The target is a PadR family transcriptional regulator from Klebsiella pneumoniae, or possibly one domain of it. The site is mostly helical, with adjoining loops, and mixes hydrophobic patches with polar and charged side chains. All structures and binding outcomes here were predicted by computer, and none came from an assay.

Target sequence: WLALRLIILDILSRSASHGYELIKEIETLTQGNYSPSPGVIYPTLDLLQDQGLISVEDDNGRKKILISEEGKQLHAENQEHLAHIQERLQARM

Starting minibinder, 87 residues long: DDELELEEKFDAFIEELQPKLREILRTEVAGVPPSEVPKRVWDRMLSLAKAMFDKYFPDEEVSEEDREEMRELILHIFRKAIEAAQQ

Predicted structure:
Amino acid sequence: WLALRLIILDILSRSASHGYELIKEIETLTQGNYSPSPGVIYPTLDLLQDQGLISVEDDNGRKKILISEEGKQLHAENQEHLAHIQERLQARM
Amino acid sequence: DDELELEEKFDAFIEELQPKLREILRTEVAGVPPSEVPKRVWDRMLSLAKAMFDKYFPDEEVSEEDREEMRELILHIFRKAIEAAQQ
């Protein structure tokens, strides 16, 4: 699995997020050591939605992004990989 | 062996690919529905993506699993670029 997809699922496993706020949350989680561009993030979100791993709901005129049950399952199955990603991020600090 | 370095190279690849796809499509598919995009245009985009991928990842260091995931995103980006060009 590519790291960006798992990072997105990890953020959403803790709470729903909104579009631009998700980009900021990725930067916060990575402490600026990994800053994917919107040109990669948005197509990745579209793909995750097509795969049934996330969903988008309307929230007072704003798009709310939530992890699905399938997304929670994949997140739970990939905890060892996520731990490795976080170790690599810390090594960059 | 830096997984994040792989992600950063892929980000750079995507950022270079998208404007080149827009240029190809600007002249080829304006006003044409996605189902009517000629095979030669699709093949041209595939050839571009393959040539650029080989430039960014010359040593074949990408696992088959990661390569398949990259391919899924690249094909999704093709579809989005076609939609944008058809407006």

The binder's first helix lay against target Tyr34, Ser37 and Val40, while its third covered target Leu2, Arg5, Pro43 and Leu47. A script chose the changes, and each mutant was compared with the reference, the best design up to that point.

With binder glutamate 8 changed to histidine, predicted affinity for the target fell. Glu8 had rested against target Tyr34 and formed a salt bridge with Arg92. Histidine kept the tyrosine contact but traded the bridge for a hydrogen bond to the target's Asn33 backbone. Binder Glu3 also let go of target His81, so the cost need not have come from the missing bridge.

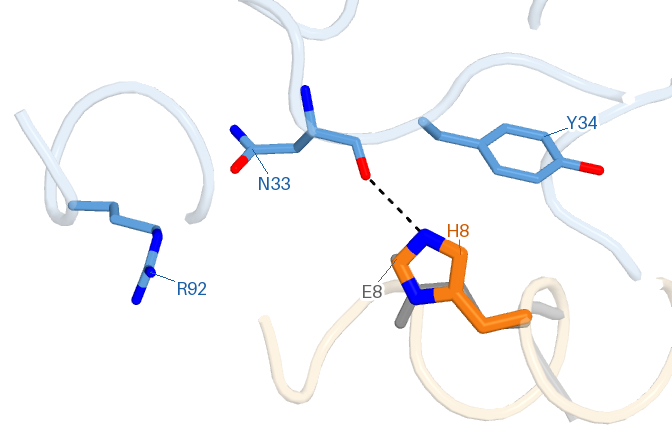
Glutamate 8 (gray) to histidine (orange), with target Asn33, Tyr34 and Arg92 in blue. These views use one predicted model apiece and draw its polar contacts as dashes; only those that persist from model to model count as bonds in the text.

With phenylalanine 10 to tryptophan, modelled binding weakened. Both rings leaned on target Leu2, but in the mutant, binder Asp66 and Glu69 no longer packed against that leucine. The larger ring may have disturbed the fit of its neighbors.

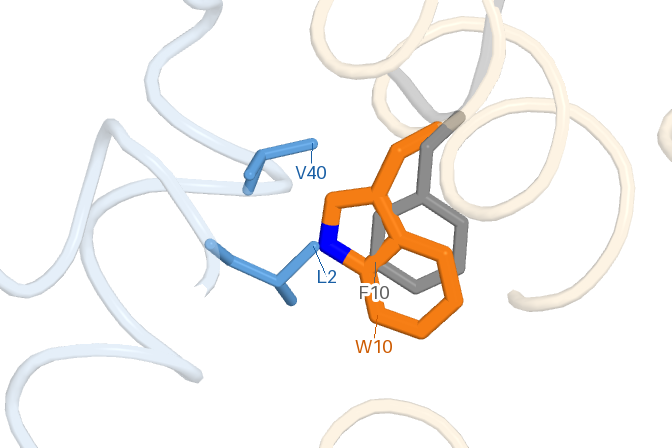
Phenylalanine 10 to tryptophan, beside target Leu2 and Val40.

Relative to the reference, combining aspartate 2 to glutamate, glutamate 3 to tyrosine and glutamate 7 to methionine weakened the predicted association. The new Glu2 only grazed target Arg88, and Tyr3 sat against target Ile85 and Arg88 instead of His81. Met7 still touched target Ala3 and Tyr34 but lacked glutamate's hydrogen bonds to them. That loss is a plausible cause, though no change was tested alone.

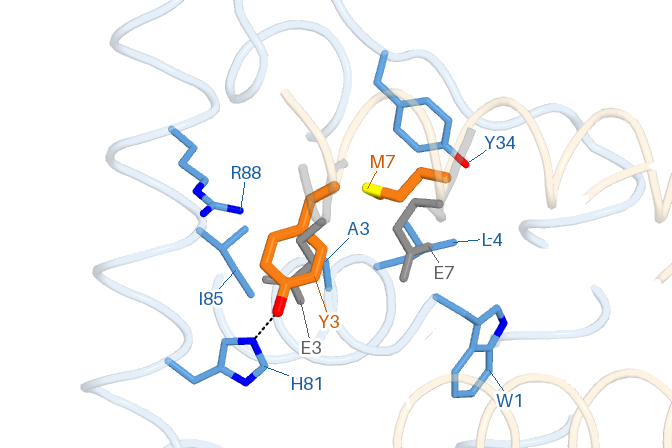
Glutamate 7 to methionine and glutamate 3 to tyrosine, near target Ala3, Tyr34, His81, Ile85 and Arg88.

Our calculations indicated that glutamate 5 to methionine, glutamate 8 to methionine and glutamate 65 to tyrosine were together about neutral toward complex formation. Binder positions 5 and 65 gave up only marginal contacts. Met8 stayed on target Tyr34 without the bridge to Arg92, and binder Asp11 gained a hydrogen bond to that tyrosine, perhaps compensating. The changes were not kept.

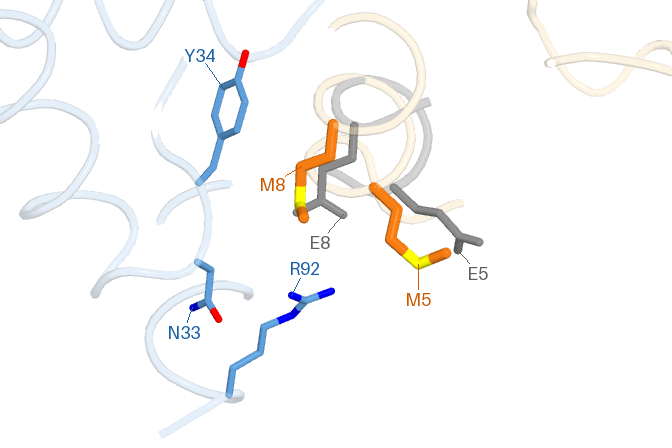
Glutamate 8 and glutamate 5, each to methionine, with target Asn33, Tyr34 and Arg92.

Upon changing aspartate 2 to serine, the complex was predicted to form about as readily, and the reference stood. Neither side chain made lasting contact with the target, which probably explains why removing the charge mattered little.

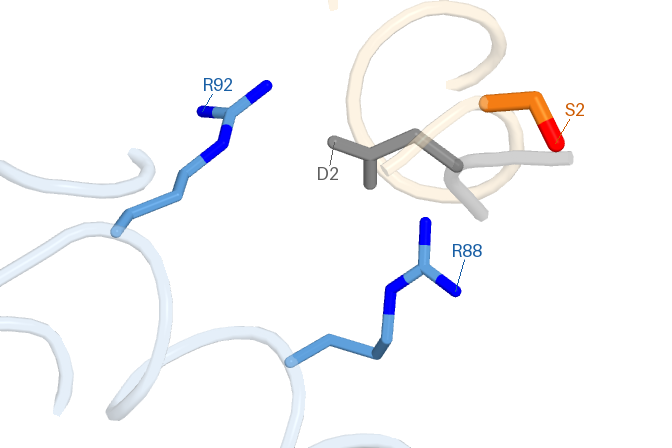
Aspartate 2 to serine, shown with target Arg88 and Arg92.

With leucine 4 to phenylalanine, glutamate 65 to proline and glutamate 72 to methionine introduced, computed affinity fell. Binder Phe4 kept target Tyr34 and Leu89 and reached Ile7, Thr30 and Asn33, leaving Arg88 and Arg92. Pro65 had no stable partner, while Met72 gave up a salt bridge to target Arg5 and a hydrogen bond to Gln51. Those polar losses, or the strain of proline in a helix, may have outweighed the new packing.

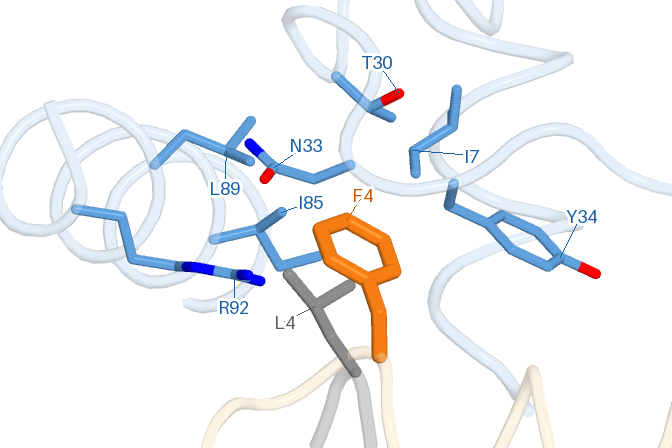
Leucine 4 to phenylalanine, among target Ile7, Thr30, Asn33, Tyr34 and Leu89.

With glutamate 69 to arginine, predicted binding held roughly steady, and the change was set aside. Arginine still lay against target Trp1 and Leu2, but lost the hydrogen bonds at this position and brought positive charge near target Arg5. New contacts from binder Glu7 and Phe10 to target Trp1 may have offset that.

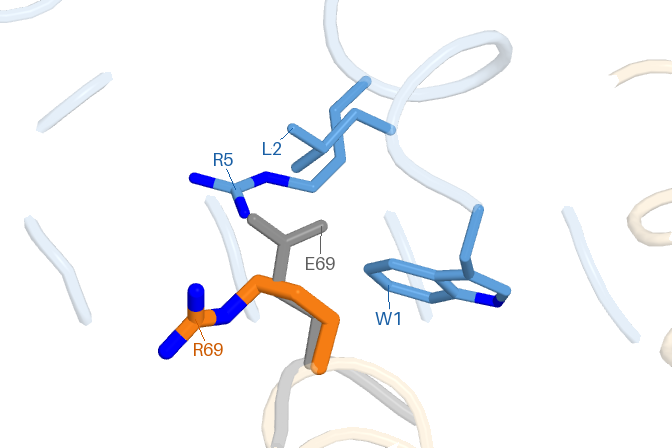
Glutamate 69 to arginine, beside target Trp1, Leu2 and Arg5.

Compared with the reference, isoleucine 14 to phenylalanine greatly weakened the modelled association. Either residue touched target Val40, while contacts elsewhere shifted, with binder Glu3 leaving target His81 and binder Glu7 leaving target Leu2. The rigid ring may have been too bulky here, although the contacts alone do not explain so large a drop.

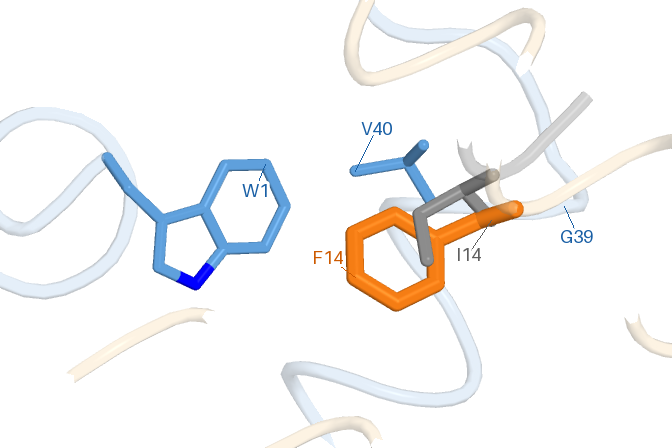
Isoleucine 14 to phenylalanine, with target Trp1, Gly39 and Val40.

The calculations indicated that leucine 4 to glutamine, glutamate 5 to proline and aspartate 11 to lysine together strongly disfavored complex formation. No reliable bound arrangement emerged. In the reference, binder Leu4 nestled against target Tyr34 and Leu89, and binder Asp11 hydrogen-bonded to both the backbone and side chain of target Ser37. Disrupting either interaction could have been costly, as could a proline in the first helix.

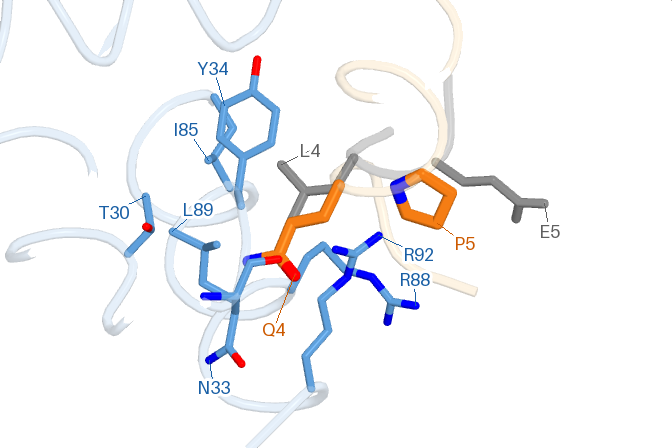
Leucine 4 to glutamine and glutamate 5 to proline, overlaid on the reference pose near target Tyr34, Leu89 and Arg92.

Upon changing glutamate 65 to glycine, methionine 70 to isoleucine and isoleucine 77 to glutamate, the complex was expected to form far less readily. This mutant could not be placed with confidence. Binder Met70 had covered target Leu2, and Ile77 had covered target Pro43. A charge against that nonpolar proline is one suspect, and glycine may also have loosened the third helix.

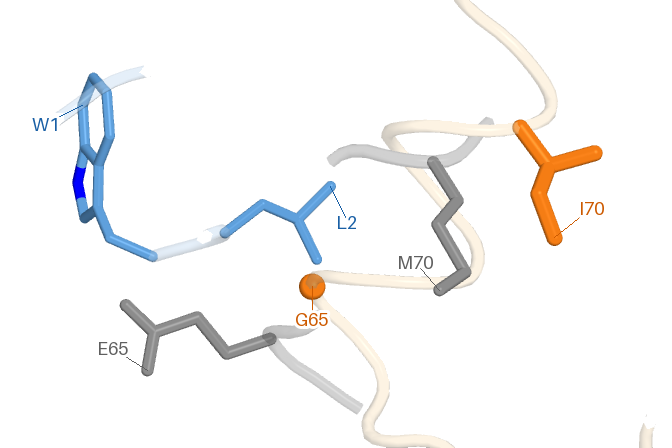
Methionine 70 to isoleucine and glutamate 65 to glycine, overlaid on the reference pose beside target Trp1 and Leu2.

With glutamate 7 to tyrosine, glutamate 15 to serine and glutamate 69 to leucine introduced, predicted affinity fell sharply. These glutamates had hydrogen-bonded to the target, Glu7 at Ala3 and Tyr34, Glu15 at Ser37, and Glu69 at Leu2 and Arg5. Losing several polar anchors at once may have been too much, but the mutant's position was too uncertain to tell.

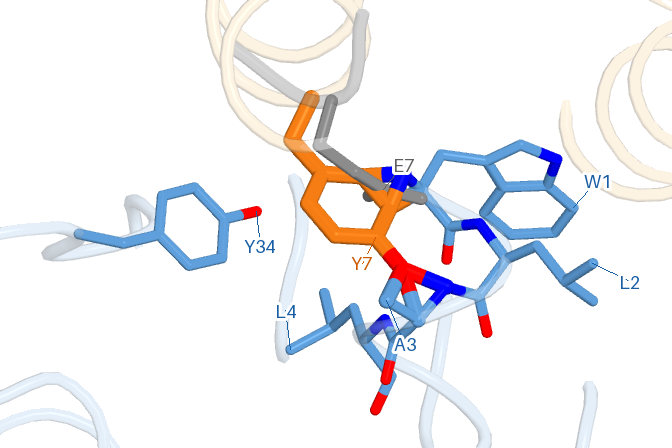
Glutamate 7 to tyrosine, with target Leu2, Ala3, Leu4 and Tyr34.

With leucine 4 to lysine, glutamate 8 to aspartate and glutamate 15 to aspartate, computed binding weakened severely. There was no trustworthy complex to inspect. Lysine presumably suited the patch around target Tyr34 and Leu89 poorly, and the shorter acids may have fallen short of target Arg92 and Ser37.

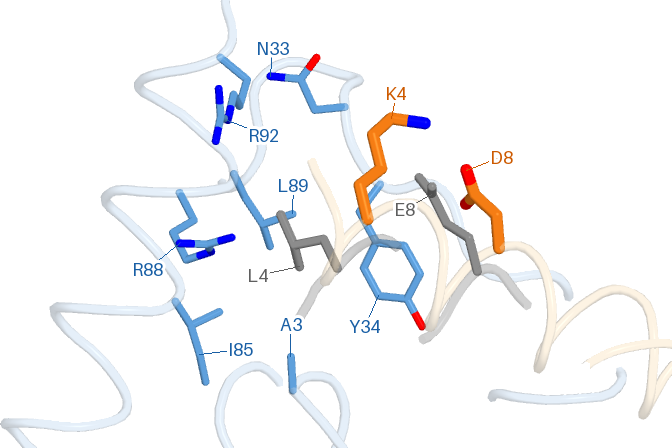
Leucine 4 to lysine and glutamate 8 to aspartate, near target Tyr34, Arg88, Leu89 and Arg92.

Relative to the reference, aspartate 2 to arginine, glutamate 3 to leucine and leucine 4 to alanine greatly weakened the predicted association. Binder Arg2 found no steady partner, and Leu3 exchanged the hydrogen bond with target His81 for packing against Ile85 and Arg88. Binder Ala4 merely brushed target Leu89, where leucine had spanned Tyr34, Arg88, Leu89 and Arg92. That emptied patch probably contributed, though its share cannot be isolated.

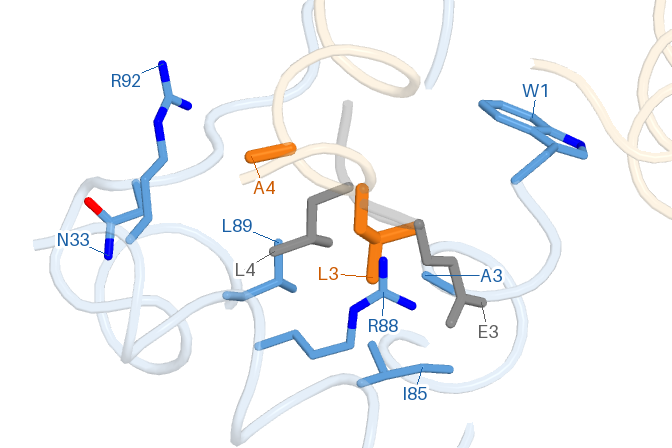
Glutamate 3 to leucine and leucine 4 to alanine, with target Ile85, Arg88, Leu89 and Arg92.

Our calculations indicated that isoleucine 14 to leucine was roughly neutral toward complex formation, so the starting design remained the reference. Leucine preserved the contact with target Val40, and binder Glu15 and Gln18 added hydrogen bonds to the target's Gly39 backbone without clear benefit. Taken with the phenylalanine mutant, this suggested that the spot suits a medium-sized aliphatic side chain.

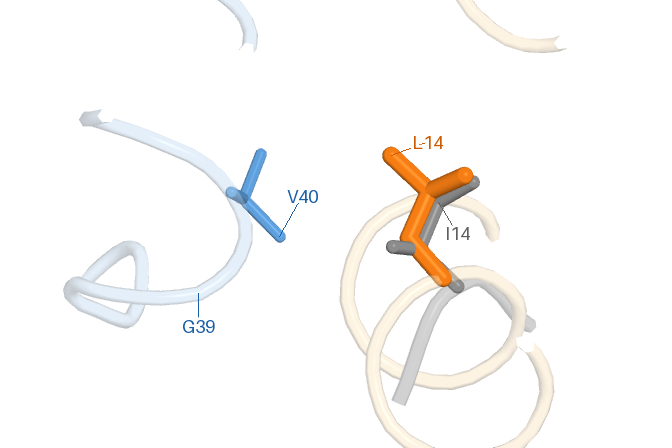
Isoleucine 14 to leucine, beside target Gly39 and Val40.

Upon changing glutamate 8 to isoleucine, the complex was predicted to form more readily, and this mutant became the reference. Ile8 lay against target Tyr34 with no bridge to Arg92. Binder Asp11 gained packing and a hydrogen bond with that tyrosine, while binder Leu4 lost target Arg88 and Leu89. A compact, branched hydrocarbon may fit the tyrosine better than glutamate or histidine did. The mutant containing Met8 had shown the same Asp11 contacts without a gain, so those alone seem insufficient.

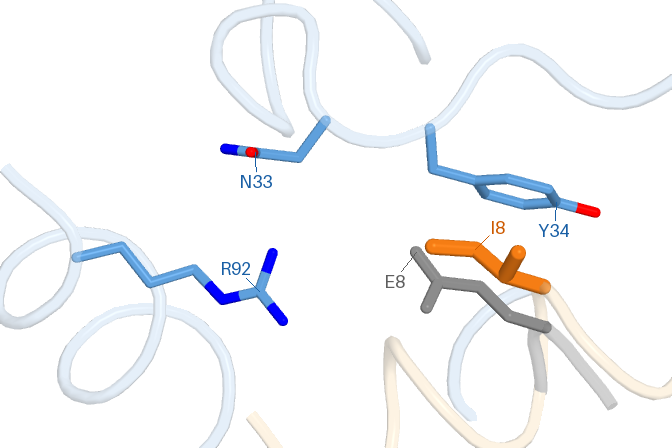
Glutamate 8 to isoleucine, with target Asn33, Tyr34 and Arg92.

With aspartate 1 to serine, aspartate 66 to glutamate and glutamate 69 to alanine added, modelled affinity rose, and all three were carried forward. Binder position 1 remained peripheral. Asp66 had only skimmed target Trp1 in the reference, whereas the longer Glu66 settled against target Leu2. Ala69 lost a hydrogen bond to that leucine's backbone but kept its packing with target Trp1 and Leu2 and its own backbone bond to target Arg5. A snugger fit there is plausible, but no single change can take the credit.

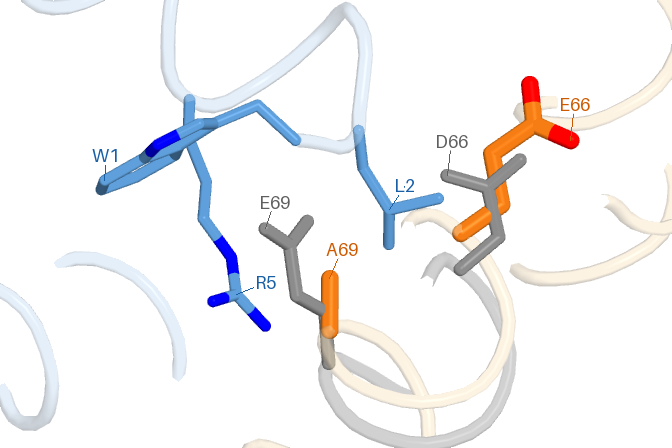
Glutamate 69 to alanine and aspartate 66 to glutamate, beside target Trp1, Leu2 and Arg5.

With glutamate 60 to leucine, expected binding held about steady, and the change was not adopted. This position sat in a binder loop, where neither residue engaged the target.

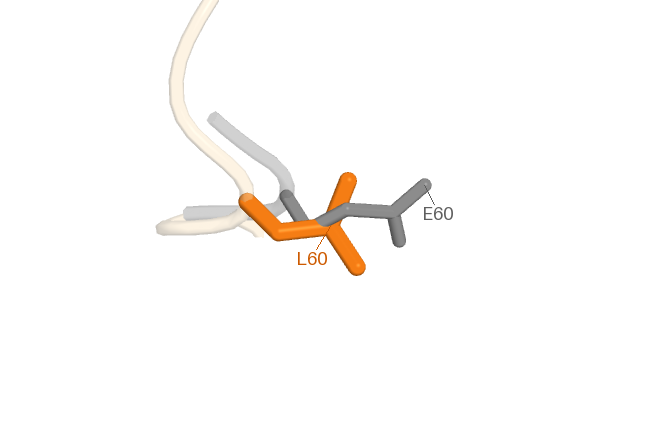
Glutamate 60 to leucine, with no target residue near enough to draw.

The best design overall carried aspartate 1 to serine, glutamate 8 to isoleucine, aspartate 66 to glutamate and glutamate 69 to alanine. It was predicted to bind better than the start, with a confidently modelled interface.

Final sequence: SDELELEIKFDAFIEELQPKLREILRTEVAGVPPSEVPKRVWDRMLSLAKAMFDKYFPDEEVSEEEREAMRELILHIFRKAIEAAQQ

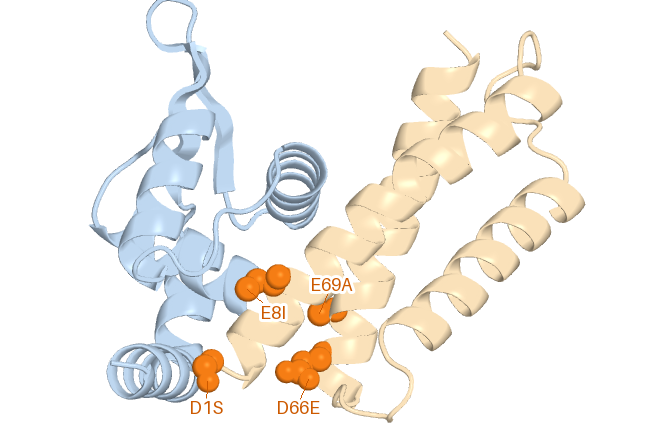
The final complex, with the target pale blue, the binder pale orange and the changed side chains as orange spheres.

For this target, the predictions favored a hydrophobic stripe along the binder's first helix: Leu4 and Ile8 against target Tyr34, Phe10 against target Leu2, and isoleucine or leucine at position 14 against target Val40. Acidic hydrogen-bonding residues flanked it, with binder Glu3 reaching target His81, Glu7 the target backbone at Ala3 and Leu4, and Asp11 and Glu15 target Ser37. Support for those acids, and for binder Leu4, came from contacts and combined changes only.

On the third helix, the favored design surrounded target Leu2 with Glu66, Ala69 and Met70, and covered target Pro43 with Leu73, His76 and Ile77. It kept binder Glu72 paired with target Arg5, but needed no acid at binder position 8 or 69. The predictions argued against larger aromatics at binder positions 10 and 14 and histidine at 8. More tentatively, they disfavored small or polar residues at 4, lysine at 11, an acid at 77, and proline or glycine within the contacting helices.